# A helical minibinder against a rubrerythrin domain

## The sequences and the site

The target is a rubrerythrin diiron-binding domain-containing protein from Pseudomonadota: MTDIHDAALFLAHACALEEDAANRFADLSETMKTYGNQEVAAFFGQMAKFSRMHLAEARERSGFRQIPDLKPEDFQWPDGDSPEAASMEGSHYLMTVEYALELALESEKRGLAFYAEVAKTTTDSEVRMMAEEFAAEEAEHVAQLEVWAKRYPALQG

We start from this 71-residue minibinder: PSIKEEIAEERKEIKELIEKLNDRPGIKEEIKEELEEIEEFIDDSGVSDAALLLVMILLIFLKKVVKRFLR

The site is built from the target's helices. A hydrophobic stretch includes Phe43, Met47, Phe50, Val97, Leu101, Leu145 and Trp148, and beside it lies an acidic patch with Glu108, Glu137 and Glu138. The binder lays its third helix along both, with its first two helices at the edges.

All the structures and outcomes here are computed, and nothing has been measured. We compare each candidate with the parent, the best design so far.

## Helix 3 and its neighbors

We begin with L53F and R71Y, and the candidate ranks about the same as the parent. The binder's Leu53 rests on the target's Val97, Trp148 and Tyr152; phenylalanine keeps these and reaches Leu101. At the binder's tail, tyrosine gives up the salt bridges from Arg71 to the target's Glu133 and Glu137. Gain and loss may cancel, or both may be minor. We keep the parent.

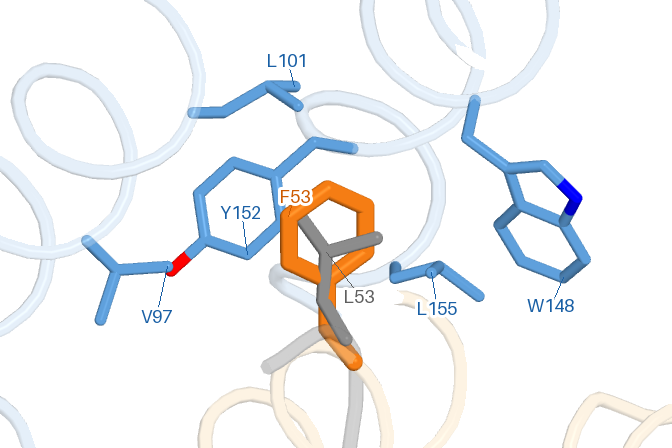
L53F beside the target's Val97, Trp148 and Tyr152, with the old side chain gray, the new one orange and target residues blue. The close-ups each come from a single predicted structure, whose polar contacts are dashed; the discussion ignores those that don't recur across predictions.

Next comes F41Y, in helix 2, which leaves the ranking essentially unchanged. Phenylalanine leans on the target's Glu39, while tyrosine finds no lasting partner. That contact probably contributes little.

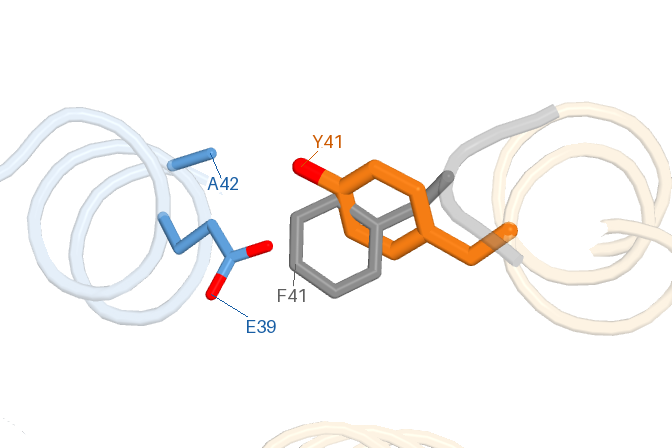
F41Y with the target's Glu39 and Ala42.

Pairing M56L with F69W gives a candidate level with the parent. Leucine sits against the target's Trp148 just as methionine does. At binder position 69, phenylalanine touches the target's Glu57, and the larger tryptophan spreads onto Ala56 and Glu60 too. The wider coverage brings no net gain in this pair, and neither mutation is kept.

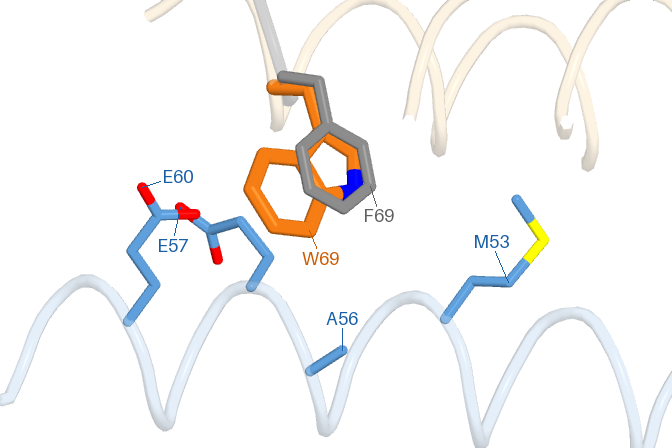
F69W with the target's Met53, Ala56, Glu57 and Glu60.

With L62Y and R71Q, we get a far poorer predicted binder. The binder's Leu62 lies against the target's Phe50. Tyrosine leaves that ring, hydrogen-bonding to the target's Gln46 and touching Met53, and the binder's Glu34 and Leu58 lose Phe50 as well. Glutamine, meanwhile, drops the tail's salt bridges. Since our first candidate loses those without a net penalty, I suspect the disruption around Phe50, though the mutations are not separated.

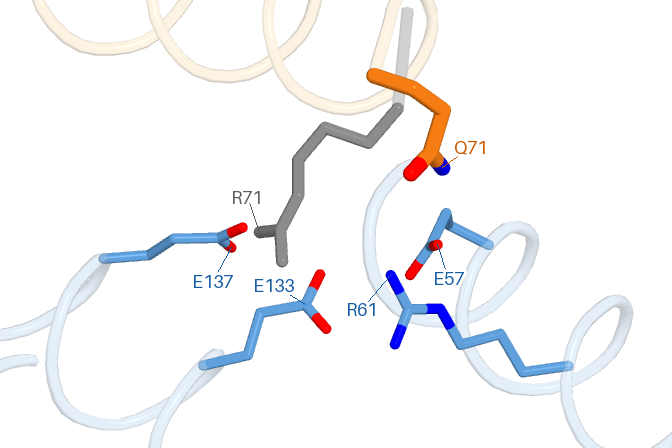
R71Q with the target's Glu57, Arg61, Glu133 and Glu137.

A50E, near the start of helix 3, makes no real difference to the ranking. Glutamate touches the target's Val97 as alanine does, and a salt bridge appears between the binder's Lys67 and the target's Glu140. Position 50 seems exposed enough to accept a charge.

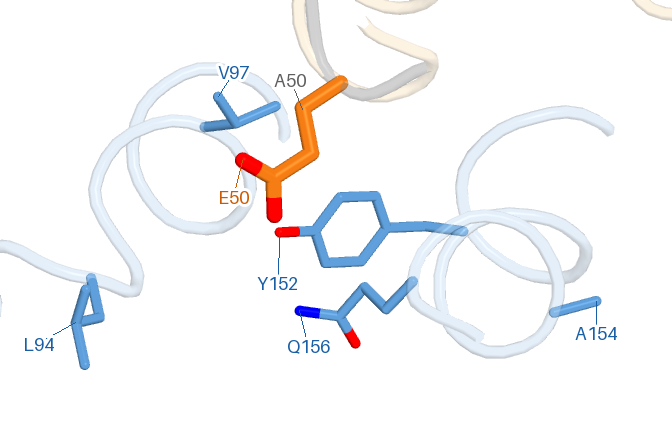
A50E with the target's Leu94, Val97 and Tyr152.

The candidate carrying E6Q and L58V ranks worse. Glutamine stays on the target's Trp148 but, being neutral, loses the salt bridge from the binder's Glu6 to the target's Arg151. The binder's Leu58 fits among the target's Phe43, Gln46, Met47 and Phe50, and the shorter valine no longer reaches Met47. Either the lost charge pair or the looser packing could be responsible.

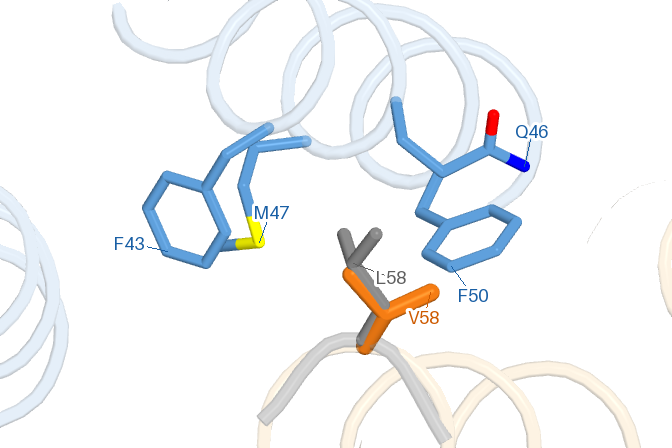
L58V among the target's Phe43, Gln46, Met47 and Phe50.

## The rim of the interface

Back in helix 2, E30V ranks alongside the parent. The binder's Glu30 lies against the target's Met53. Valine might seem a natural partner for methionine, but it only grazes it, perhaps because it is too short.

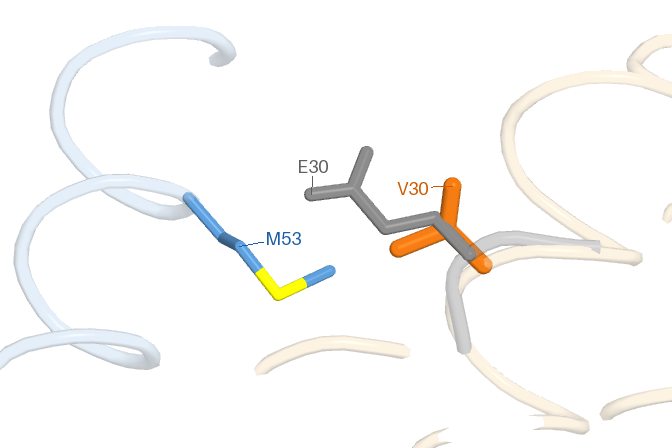
E30V with the target's Met53.

E37N likewise ranks neither better nor worse. The binder's Glu37 only brushes the target's Gln46 and Lys49, and asparagine retains just a faint touch on Gln46. In this parent there is apparently little to lose here.

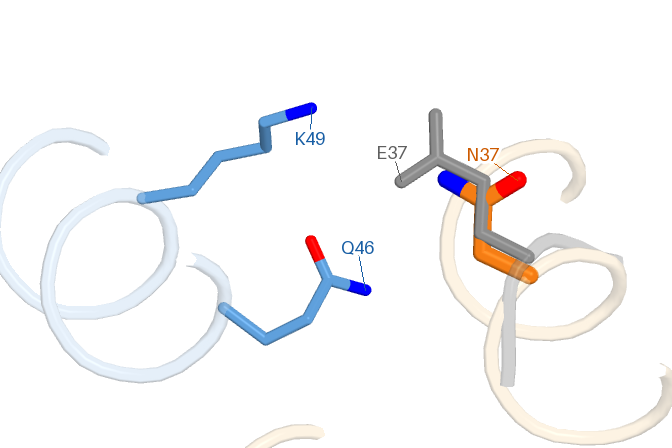
E37N with the target's Gln46 and Lys49.

Now take A50W with A51K: the ranking holds steady. Tryptophan adds the target's Glu39 to alanine's contact with Val97. Lysine forms a salt bridge to that same Glu39, which the binder's Ala51 hardly reaches. But the binder's Leu54 loses its contact there, so the new side chains may partly be replacing existing packing. The parent stays.

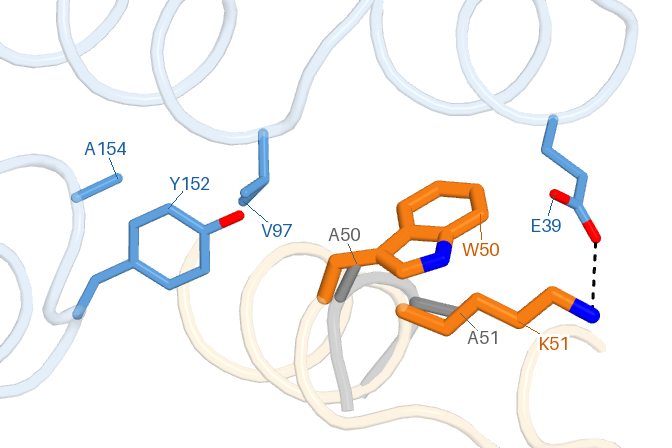
A50W and A51K with the target's Glu39, Val97 and Tyr152.

R24Y, in the loop before helix 2, makes a poorer predicted binder. The binder's Arg24 forms a salt bridge with the target's Glu60, whereas tyrosine is uncharged and scarcely meets it. This mutation stands alone, so we can reasonably infer that the charge pair matters, even out on a loop.

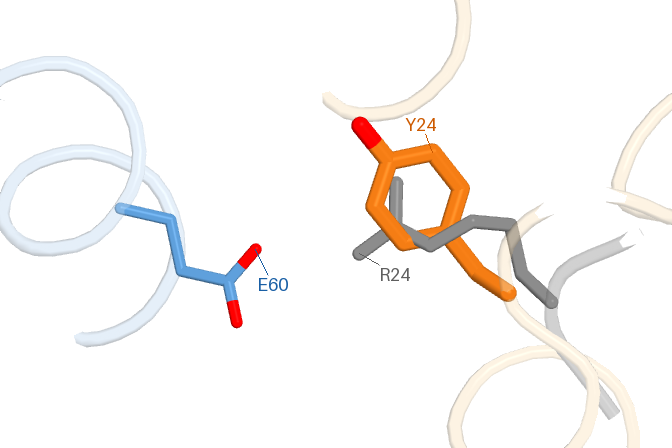
R24Y with the target's Glu60.

## Along the hydrophobic face

When we combine E30P and V65A, the candidate ranks worse. The binder's Val65 nestles among the target's Phe50, Met53 and His54, and alanine keeps only Met53. Proline at binder position 30 nearly loses contact with the target's Met53 and may also strain helix 2. Valine at 30 sheds that contact harmlessly, which points toward the gap at 65 or proline's effect on the backbone.

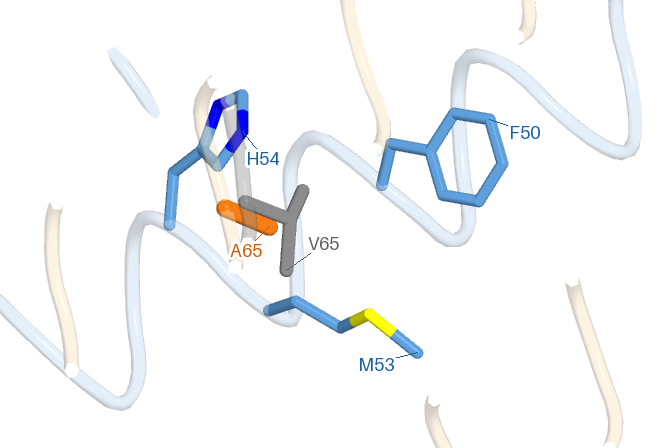
V65A with the target's Phe50, Met53 and His54.

L53E together with F61Y also falls below the parent. Glutamate leaves the target's Val97 and Trp148, touching Tyr152 and Leu155 instead. The binder's Phe61 is surrounded by the target's Met47, Phe50, Ala104, Glu108, His141 and Leu145; tyrosine gains a hydrogen bond to Glu108 but loses Ala104. Both mutations bring polar groups into largely hydrophobic surroundings, and the cost of stripping away their water may outweigh the new bond.

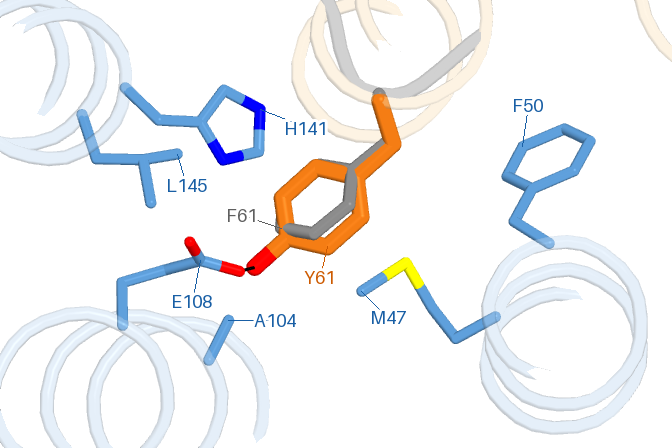
F61Y among the target's Met47, Phe50, Ala104, Glu108, His141 and Leu145.

For A50V, the prediction is about the same as for the parent. Valine keeps alanine's contact with the target's Val97 and adds Tyr152 and Leu155, while the binder's Leu53 slips off Val97. With glutamate and tryptophan also tolerated, position 50 looks permissive.

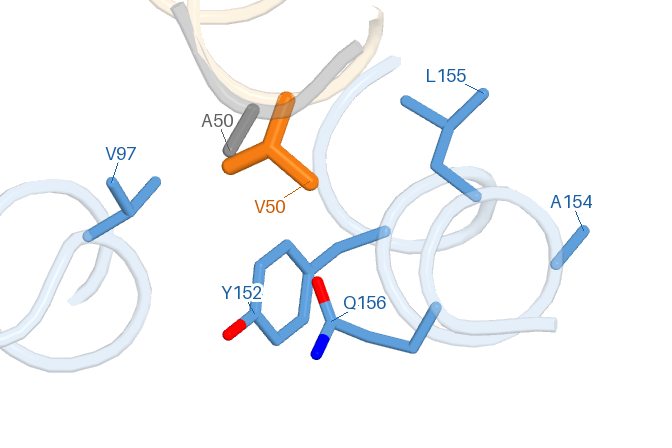
A50V with the target's Val97, Tyr152 and Leu155.

## Around Glu39, Met53 and Trp148 of the target

A51R combined with F69W gives a better predicted binder. Arginine makes a salt bridge with the target's Glu39, almost out of alanine's reach. Tryptophan extends from the target's Glu57 onto Ala56 and Glu60, and it hydrogen-bonds to the backbone of Met53, something phenylalanine's ring cannot do. Elsewhere, the binder's Ile57 picks up the target's Trp148, and its Phe41 leaves Glu39.

Recall that F69W with M56L shows neither this hydrogen bond nor a gain, and that a lysine bridge from position 51 brings no gain alongside A50W. We therefore cannot credit either mutation alone. Both go forward in the new parent.

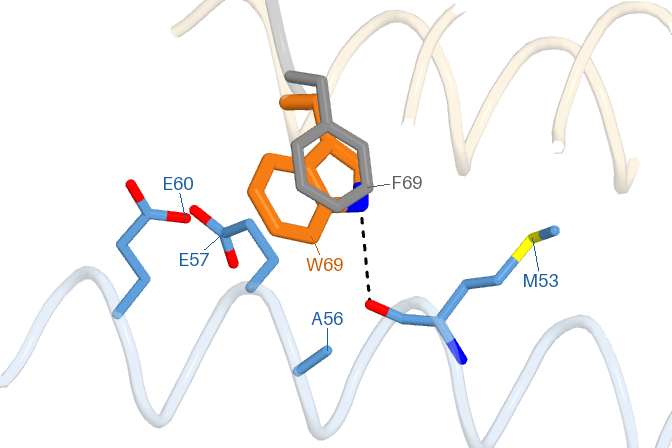
F69W with the target's Met53, Ala56, Glu57 and Glu60.

On that parent we try E34S, and it ranks better. The binder's Glu34 hydrogen-bonds to the target's Gln46, pairs with Lys49, and lies against Phe50 and Met53. Serine keeps only the hydrogen bond. The binder's Ile27 now meets the target's Met53, while its Glu30 moves off. Lost contacts do not explain a gain, but a small polar residue may spare the cost of holding a carboxylate against hydrophobic side chains. E34S joins the parent.

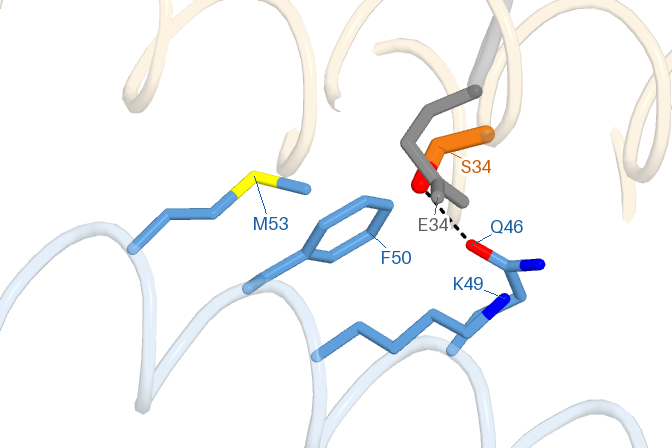
E34S with the target's Gln46, Lys49, Phe50 and Met53.

With E6A and L53M, the ranking hardly moves. Alanine still touches the target's Trp148 but loses the salt bridge to Arg151, which instead hydrogen-bonds to the backbone of the binder's Pro1. Methionine keeps leucine's contacts with the target's Trp148 and Tyr152, trading Leu155 for Val97. The bridge seems dispensable here, which casts suspicion on L58V in the earlier pair, although the parent differs. Neither mutation is kept.

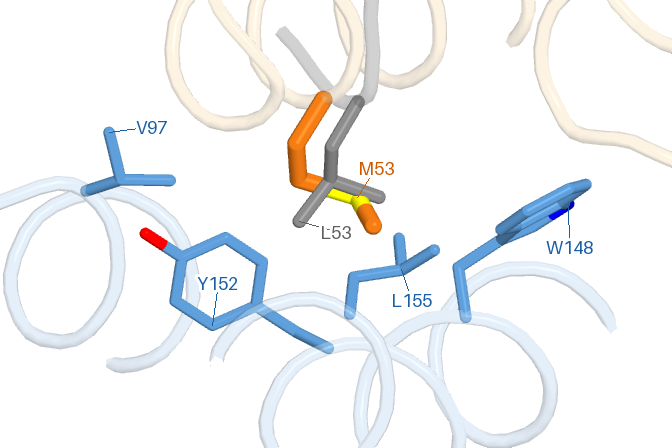
L53M with the target's Val97, Trp148, Tyr152 and Leu155.

I57V produces a candidate on a par with the parent. Valine retains isoleucine's contacts with the target's Phe43, Leu101 and Leu145, but falls short of Trp148. Other binder residues still cover that ring, which may be why the trim is tolerated. Isoleucine stays.

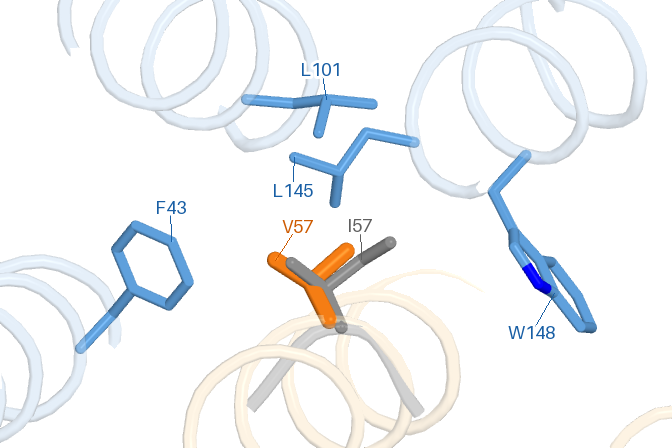
I57V with the target's Phe43, Leu101, Leu145 and Trp148.

## What this surface asks of a binder

The best design carries E34S, A51R and F69W. It ranks far better than the start, and its interface is predicted with confidence.

Here is its sequence: PSIKEEIAEERKEIKELIEKLNDRPGIKEEIKESLEEIEEFIDDSGVSDARLLLVMILLIFLKKVVKRWLR

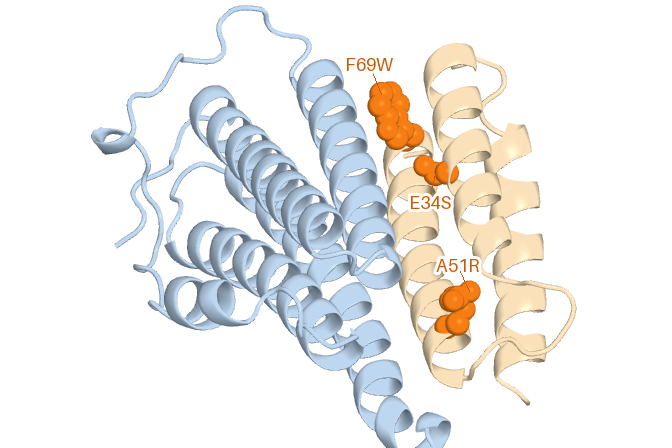
The final complex, with the target pale blue, the binder pale orange and side chains that differ from the start as orange spheres.

The predictions favor a hydrophobic face on helix 3, with the binder's Leu53, Leu54, Ile57, Leu58, Phe61, Leu62 and Val65 running from the target's Trp148 across Phe43 to Phe50. Position 53 accepts phenylalanine or methionine in the pairs tried, and 57 accepts valine. Candidates that shrink 58 or 65, or put polar groups at 53, 61 or 62, rank worse, though each carries a second mutation.

Around that face, the models favor positive charge opposite the target's acids. The binder's Arg24, paired with the target's Glu60, has the clearest support. Its Lys64 and Arg68 meet the target's patch around Glu138, although neither is varied. Arginine at binder position 51 and tryptophan at 69 are favored together, and at 34 a small serine that hydrogen-bonds to the target's Gln46 is preferred to glutamate.

The predictions advise against loosening the packing around the target's Phe50 or removing the charge at binder position 24, and they give little reason to add bulk at 50. On this surface, the kind and placement of a contact appear to matter more than how many a side chain makes.